User: The surface in question is a patch of strands and loops on CspA, a cold shock protein of Staphylococcus aureus, covered by an antibody Fv.

Target: MKQGTVKWFNAEKGFGFIEVEGENDVFVHFSAINQDGYKSLEEGQAVEFEVVEGDRGPQAANVVKL

Starting design: VH: QVQLQESGPGLVKPSETLSLTCTVSGGSVSGRISEGGWIRQPPGKGLEWIGSILLGEFTTYNPSLKSRVTISVDTSKNQFSLKMNSMTAADTAVYYCARQDYRYVEGLKPTLIIDGDYWGQGTLVTVSS VL: QSALTQPPSVSGAPGQRVAISCTGSSANIITGSSVHWYQQLPRTAPKLLIYGNSNRPSGVPDRFSGSQSGTSASLVITGLQPEDEADYFCQSTELSLPADVFGTGTKVTVL

Here is the predicted structure of the unmutated complex.
Amino acid sequence: MKQGTVKWFNAEKGFGFIEVEGENDVFVHFSAINQDGYKSLEEGQAVEFEVVEGDRGPQAANVVKL
Amino acid sequence: QVQLQESGPGLVKPSETLSLTCTVSGGSVSGRISEGGWIRQPPGKGLEWIGSILLGEFTTYNPSLKSRVTISVDTSKNQFSLKMNSMTAADTAVYYCARQDYRYVEGLKPTLIIDGDYWGQGTLVTVSS
Amino acid sequence: QSALTQPPSVSGAPGQRVAISCTGSSANIITGSSVHWYQQLPRTAPKLLIYGNSNRPSGVPDRFSGSQSGTSASLVITGLQPEDEADYFCQSTELSLPADVFGTGTKVTVL
């Protein structure tokens, strides 16, 4: 599990990036958010997540708002 | 530079499955923040979004069609595809594939830019006995 | 699912201003999302004209502008030209689903 801060998230398109100190930004899709109902993130939101390999490279999984 | 072309049958019998393929040339379906989509237009009528696939992986579908629609990607052929089950006369339409490319611009207020919008020329699919 | 309603047609003489409205059927569309506009010339595929309420892609003339307020959006064409005769569709996203939704379409006629 890694910790990071949501750099930006576009609610309409359902994706964004998580900033991790000292590392490259991590792509996040809304389907990776561990939340009931409407799944979205806000810029500056602290999160905990796993990094998995997607078809275009690393992406976030099991994202939990902190 | 990026070009899209739909291919598949122009005539489908009622209750059968439509299969369409969109071939992308002049650019890859992978390696970018991009979204492929299928949109249809019955003759003389408006546009209806069928579904989209983001980054070749994340699908979203029109809720009214979701139970009978699948969108997939074949990166080795630079293609994405539409499969629609249980076709009826009401599904007769021009079917378009489309692609949007995104670029993120950092700044005081970060902005998502659409720097590519590409459509195929469309293919008429008629559902008839 | 939400709907986006547009007037069926608008018309203007060359050089005039026309406006096309796009009204959402509920608070779950337009208000919390952005509105995009597509131009469809006769017998051609649609083309993105405005995205994110008011942004013009490269190559779109500045006589096309978009705005959004509440549950409505507007596309304005100033300095109307004969080549602007086309169908125009708004598009937005119902975030709770999610689902993209196109408006009913507006035919612009240049007199």

How should I read the swaps?

Model: All structures and outcomes here come from computation, with nothing measured. Binder residues are marked heavy or light, and unmarked ones are the target's. Numbering is sequential along each chain. Each step is compared with the best design so far, whose sequence changes only when I say swaps are kept.

User: What do heavy Phe58Glu and Thr60His do in CDR-H2?

Model: Computed binding goes down sharply. Heavy Phe58 lies against Phe27, His29 and Gln59, while glutamate keeps only His29, probably a poor substitute on this aromatic surface. Heavy His60 still meets Phe30, but light-chain hydrogen bonds to Glu12 are lost.

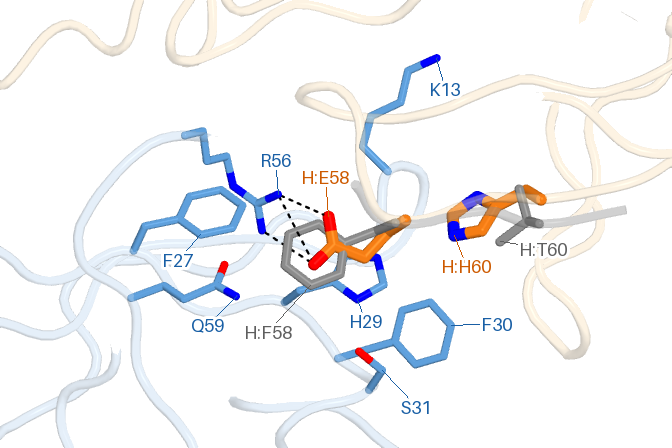
Heavy Phe58Glu and Thr60His near Phe27, His29 and Phe30, with old side chains gray, new ones orange and target residues blue. Here and below, any dashes link polar atoms that lie close in one sampled model; the text goes by what most predictions agree on, which may be fewer bonds.

User: And heavy Phe58Leu with light Leu95Ile in CDR-L3?

Model: The predicted effect is negative. Heavy Leu58 retains Phe27 and His29 but loses Gln59, while light Ile95 keeps Ala11, Glu12 and Tyr38. This suggests that leucine covers less surface than the ring.

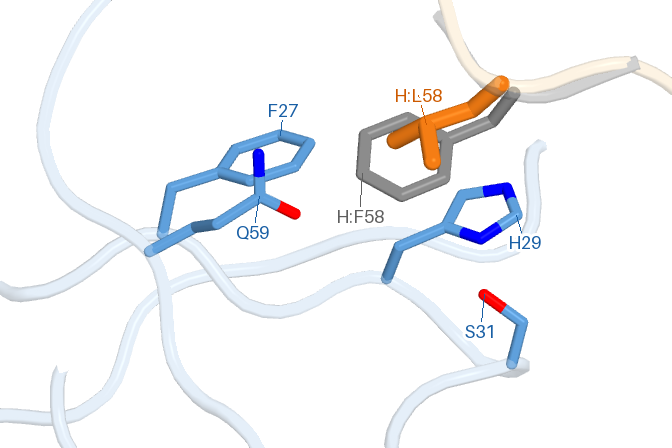
Heavy Phe58Leu beside Phe27, His29 and Gln59.

User: What about heavy Thr60Phe and Glu106Ser, plus light Ser34Gln and Leu95Ser?

Model: The set is predicted to be very harmful. The original residues supply packing on Phe30, a salt bridge to Lys7, hydrogen bonds to Glu12 and packing around Tyr38, respectively. No reliable pose emerges for the variant, so the cause stays open.

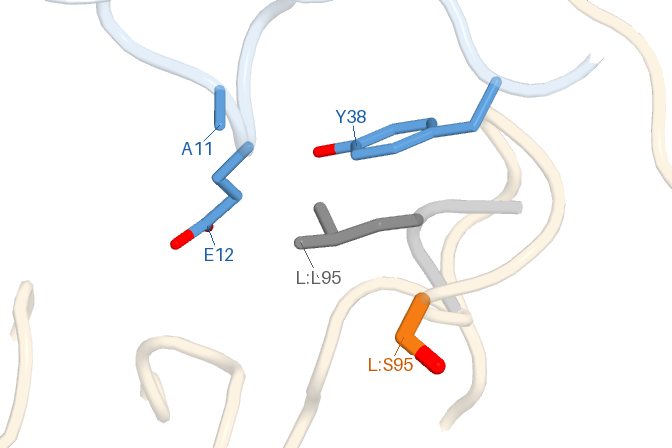
Light Leu95Ser laid onto the earlier pose, near Ala11, Glu12 and Tyr38.

User: How do heavy Ile33Pro, in CDR-H1, and Phe58Tyr fare?

Model: The modelled interaction gets weaker. Heavy Tyr58 keeps its ring contacts and hydrogen-bonds to Gln59, but heavy Pro33 holds only Phe15, where isoleucine also reaches Phe17. That lost hydrophobic packing may be the cost.

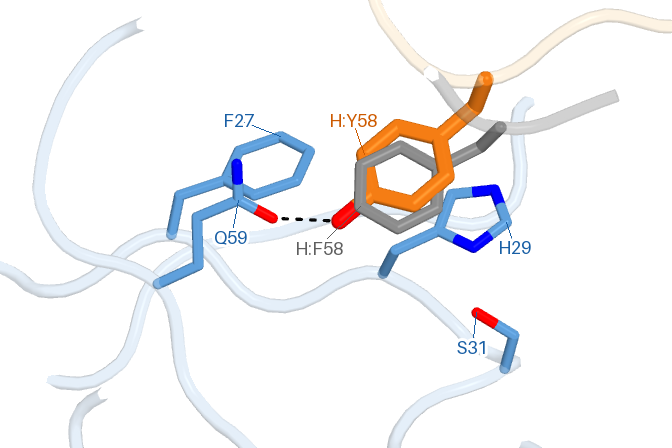
Heavy Phe58Tyr beside Phe27, His29 and Gln59.

User: Suppose we take heavy Leu54Arg and light Thr93Ser?

Model: Computed binding drops steeply. Heavy Leu54 rests on Phe15 and light Thr93 on Glu12. A charge may be unwelcome against Phe15, but the variant's placement is too uncertain to tell.

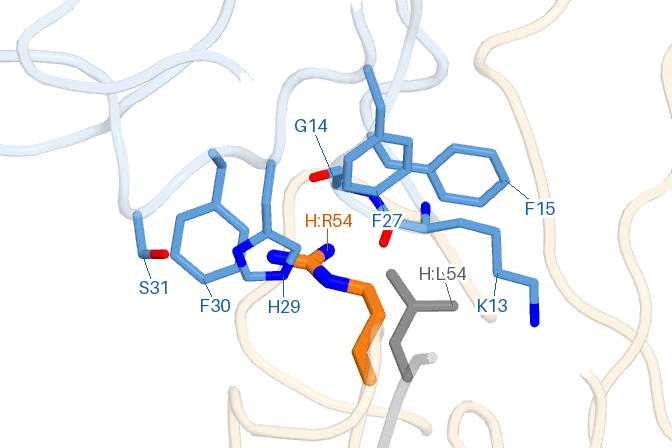
Heavy Leu54Arg laid onto the earlier pose, near Phe15 and Phe27.

User: What happens with heavy Phe58Glu and, in CDR-H3, Tyr104Ser?

Model: The predicted effect is strongly negative. Heavy Glu58 leaves Phe27 and only grazes His29 and Ser31. Heavy Ser104 still touches Trp8 and adds a hydrogen bond to it, so the missing ring at heavy 58 seems the likelier cause.

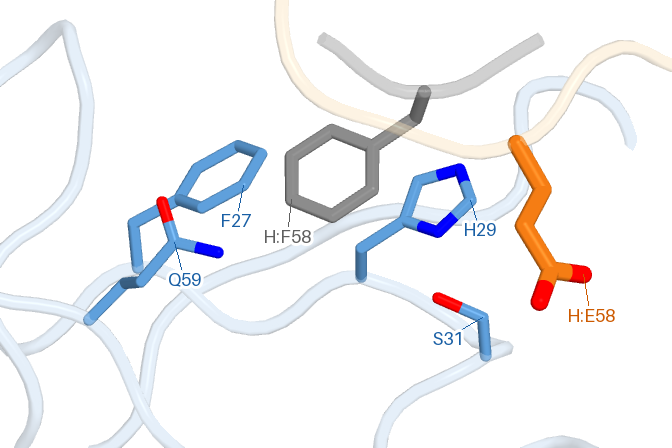
Heavy Phe58Glu near Phe27, His29 and Ser31.

User: And heavy Phe58Ser with light Ser34Lys in CDR-L1?

Model: Together they weaken the modelled interaction. Heavy Ser58 hydrogen-bonds to Gln59 but gives up Phe27. Light Lys34 merely lies against Glu12, losing serine's hydrogen bonds and forming no salt bridge despite its opposite charge.

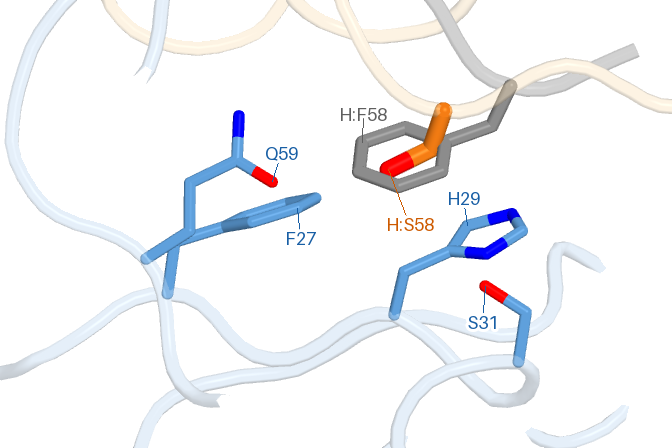
Heavy Phe58Ser near Phe27, His29 and Gln59.

User: What comes of heavy Pro110Glu and Leu112Phe in CDR-H3?

Model: They are predicted to be harmless, without helping. Heavy Phe112 adds Asn10 and Lys13 to leucine's contact with Phe15, while heavy 110 has no lasting contact either way.

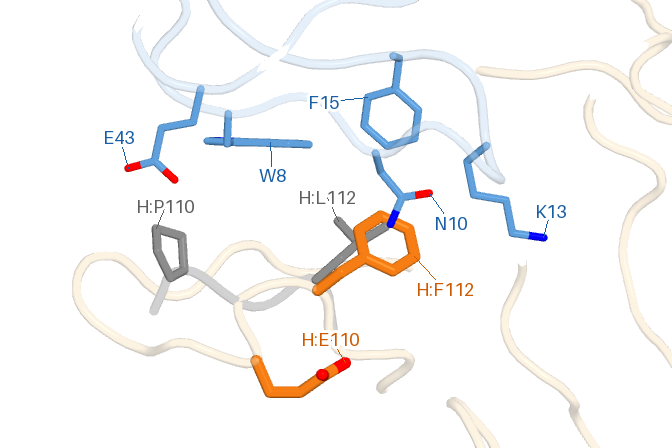
Heavy Leu112Phe and Pro110Glu, with Trp8, Asn10, Lys13 and Phe15.

User: How about heavy Ile33Phe and light Pro98Arg?

Model: Computed binding goes up, and both swaps are kept. Heavy Phe33 adds Trp8 to Phe15 and Phe17, setting a ring among rings. Where proline meets only Phe30, light Arg98 also lies along Gly14 and Tyr38, hydrogen-bonding to Tyr38 and the backbone of Ala11 and Lys39. Either swap could account for the gain, which comes despite a lost salt bridge to Lys7.

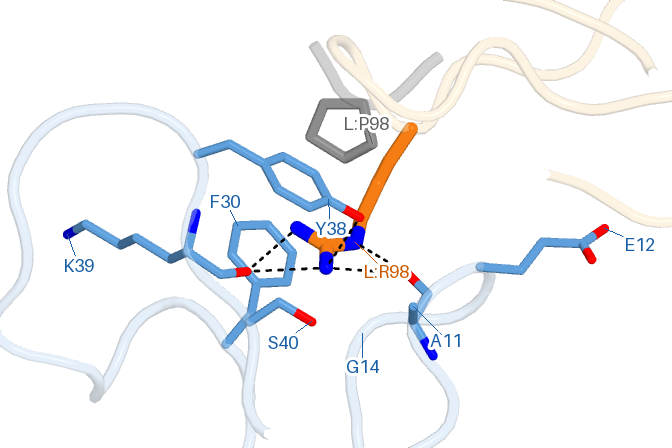
Light Pro98Arg among Ala11, Gly14, Phe30, Tyr38 and Lys39.

User: What do heavy Gly31Arg and light Leu95Met change?

Model: Predicted binding stays about level. Heavy 31 remains without a stable contact, and light Met95, similarly hydrophobic, covers Ala11 and Glu12 as leucine does.

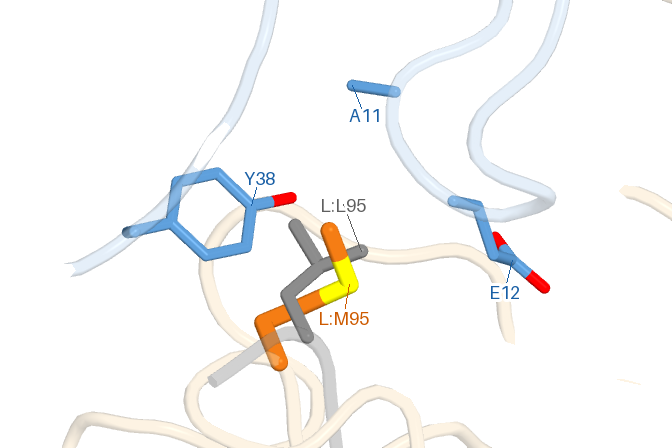
Light Leu95Met near Ala11, Glu12 and Tyr38.

User: And heavy Thr111Asp with light Leu95Trp, Ser96Lys and Arg98Lys?

Model: This combination is predicted to be harmful. Light Lys98 keeps the charge but loses the Lys39 hydrogen bond and the packing on Gly14 and Tyr38, so arginine's shape may matter. Light Trp95 shifts from Ala11 and Glu12 to Tyr38, which light 96 still only brushes. Heavy Asp111 gains a hydrogen bond to Asn10, apparently too little to compensate.

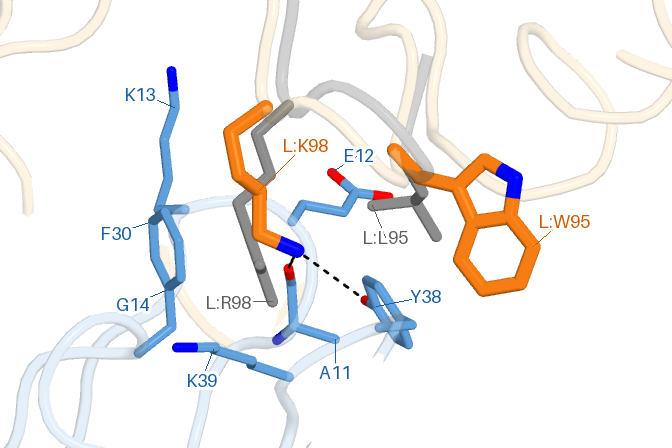
Light Arg98Lys and Leu95Trp near Ala11, Phe30, Tyr38 and Lys39.

User: What about heavy Gly31Ser, Leu54Phe and Tyr104Arg, with light Arg98Tyr?

Model: The predicted effect is neutral. Light Tyr98 keeps Gly14, Phe30, Tyr38 and the Lys39 hydrogen bond, perhaps because its ring resembles arginine's flat tip. Heavy Phe54 adds Phe27, heavy Arg104 stays on Trp8, and heavy Ser31 skims Arg56. Gains and losses could be cancelling.

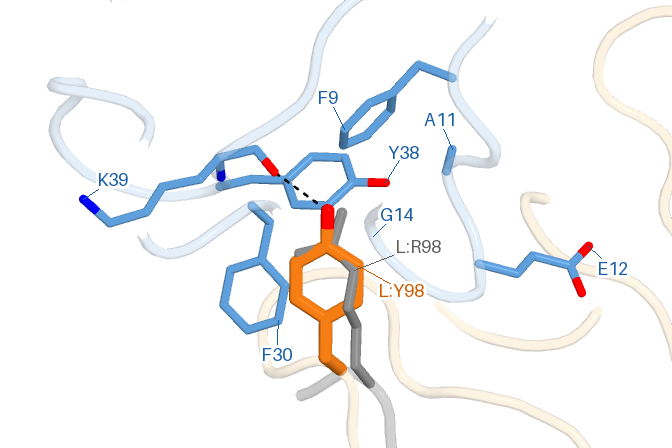
Light Arg98Tyr among Gly14, Phe30, Tyr38 and Lys39.

User: And light Leu95Phe with Arg98Leu?

Model: The modelled interaction gets much weaker. Light Leu98 touches Glu12 and Phe30, but its side chain cannot hydrogen-bond, and arginine's links to Ala11, Tyr38 and Lys39 vanish. That probably matters more than light Phe95 trading Ala11 for Tyr38.

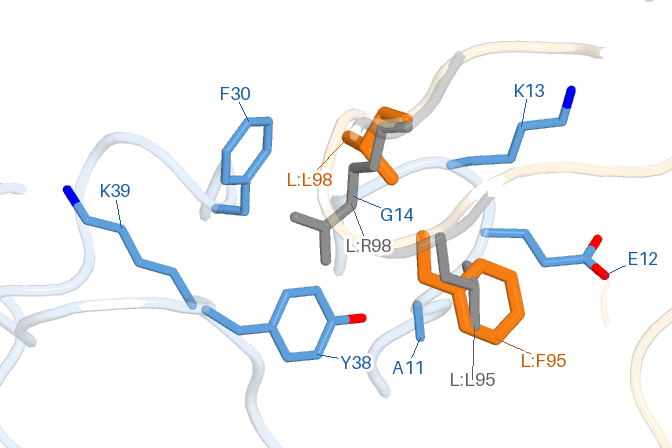
Light Arg98Leu and Leu95Phe near Glu12, Phe30 and Tyr38.

User: What follows from heavy Ser30Arg and Tyr104Phe?

Model: Computed binding hardly moves. Heavy Arg30 trades a backbone hydrogen bond to Arg56 for a salt bridge with Asp55, possibly offset by Arg56's nearby positive charge. Heavy Phe104 stays on Trp8 without the hydroxyl.

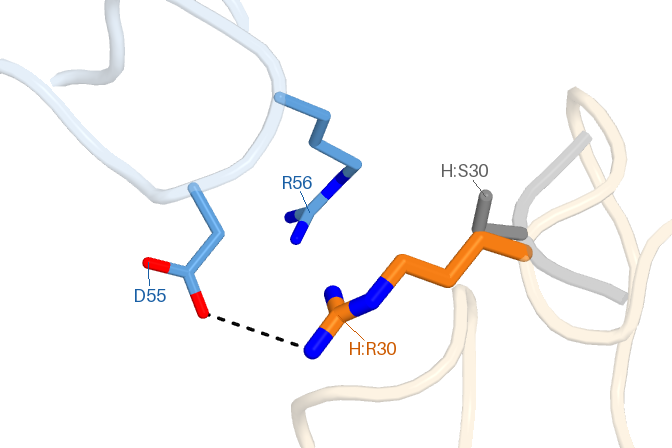
Heavy Ser30Arg beside Asp55 and Arg56.

User: How do heavy Ser30Leu and Leu55Met fare with light His36Phe and Leu95Glu?

Model: The modelled interaction is essentially unchanged. Both heavy residues keep their backbone hydrogen bonds to Arg56, and heavy Met55 still covers Phe27. Light 36 remains marginal, while light Glu95 moves from Ala11 and Glu12 to Tyr38.

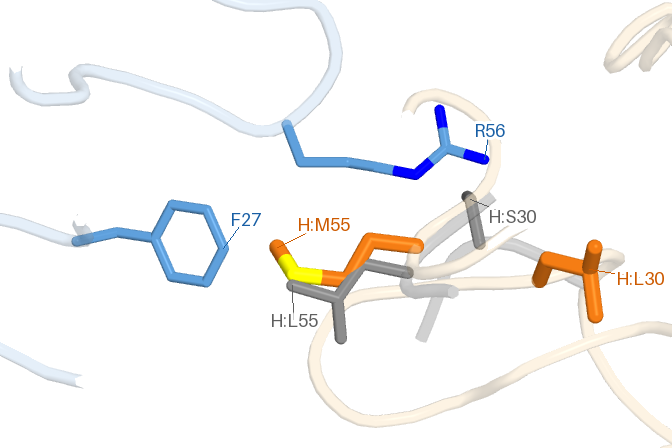
Heavy Leu55Met and Ser30Leu near Phe27 and Arg56.

User: What about heavy Gln100Arg and Ile113Thr in CDR-H3?

Model: They are predicted to be helpful, and both are carried forward. Neither position holds a steady target contact before or after, so any explanation is indirect. The loop may settle differently: heavy Thr111 now meets Trp8, and Lys13 exchanges a hydrogen bond with heavy Tyr102 for a salt bridge with light Asp100.

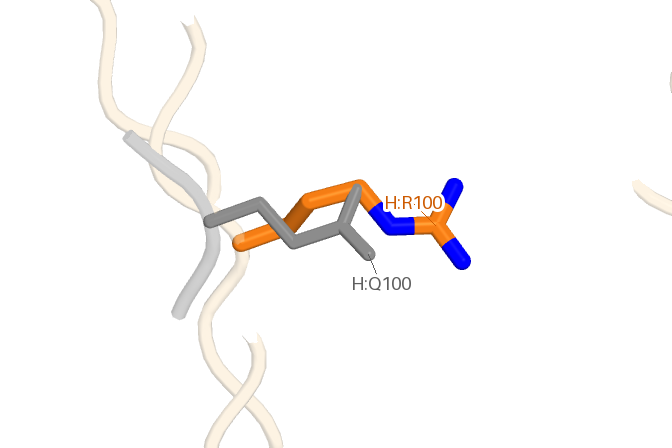
Heavy Gln100Arg, with no target residue close enough to draw.

User: And heavy Val29Ser and Asp101Glu, with light Ser33Asn and Ser34Gly?

Model: The predicted effect is positive, so all four are kept. Where serine only touches Glu12, light Asn33 hydrogen-bonds to both Asn10 and Glu12, as suits an amide on a polar patch. Light Gly34 gives up a backbone bond to Glu12, and neither heavy position engages the target. The asparagine is a plausible contributor, though its effect is not isolated.

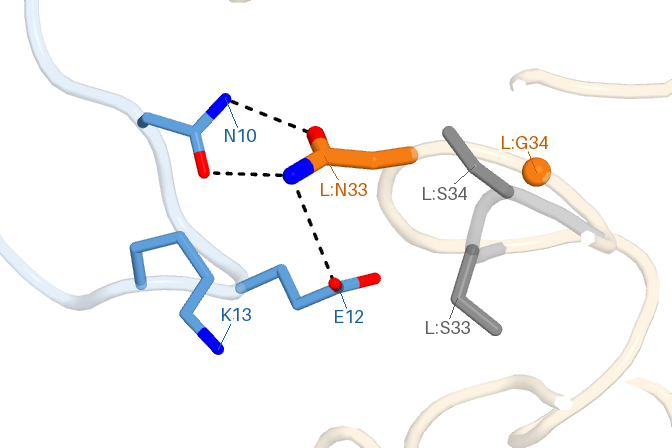
Light Ser33Asn and Ser34Gly near Asn10, Glu12 and Lys13, with the old binder laid onto the new pose.

User: What do heavy Leu55Asn and light Asn33Phe do?

Model: Computed binding goes down. Heavy Asn55 keeps Arg56 but loses Phe27. Light Phe33 lies against Glu12 and Lys13 without asparagine's hydrogen bonds. Each swap seems to put the wrong chemistry on its patch.

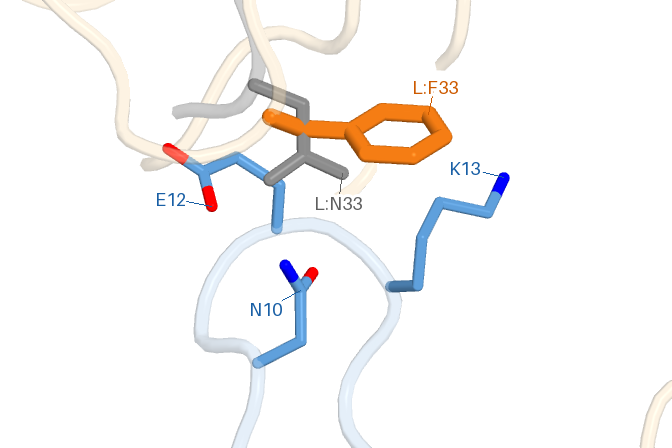
Light Asn33Phe beside Asn10, Glu12 and Lys13.

User: Which design comes out on top, and what does this target want?

Model: The best carries heavy Val29Ser, Ile33Phe, Gln100Arg, Asp101Glu and Ile113Thr, with light Ser33Asn, Ser34Gly and Pro98Arg. Its predicted binding is far stronger than the starting design's, and its interface is modelled with confidence.

Final design: VH: QVQLQESGPGLVKPSETLSLTCTVSGGSSSGRFSEGGWIRQPPGKGLEWIGSILLGEFTTYNPSLKSRVTISVDTSKNQFSLKMNSMTAADTAVYYCARREYRYVEGLKPTLTIDGDYWGQGTLVTVSS VL: QSALTQPPSVSGAPGQRVAISCTGSSANIITGNGVHWYQQLPRTAPKLLIYGNSNRPSGVPDRFSGSQSGTSASLVITGLQPEDEADYFCQSTELSLRADVFGTGTKVTVL

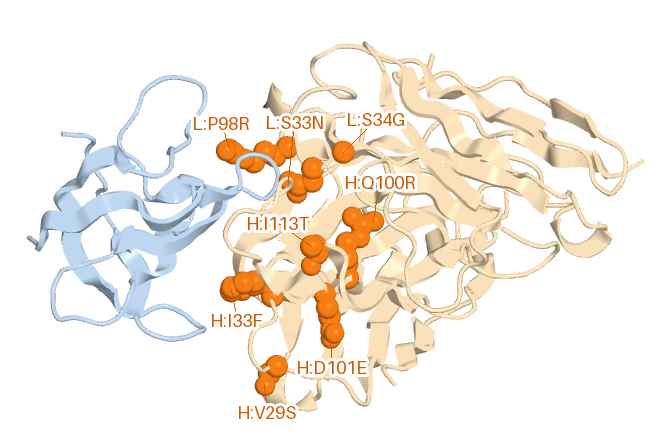
The final complex, with the target pale blue, the binder pale orange and side chains that differ from the start as orange spheres.

Since swaps always come in groups, individual preferences are inferences. The predictions favor hydrophobic cover for the aromatic face: phenylalanine at heavy 33 over Trp8, Phe15 and Phe17, phenylalanine at heavy 58 over Phe27 and His29, and nonpolar side chains at heavy 54, 55 and 112.

Around the rim they favor hydrogen bonding: asparagine at light 33 for Asn10 and Glu12, and arginine, or possibly tyrosine, at light 98 for the region around Phe30, Tyr38 and Lys39. Acidic heavy Glu35 and light Asp100 pair with Lys13, while heavy 30, 31 and 104 appear more forgiving.

The predictions argue against replacing heavy Phe58, especially with glutamate, against charged or polar residues at heavy 54 and 55, and against purely hydrophobic side chains at light 33 and 98.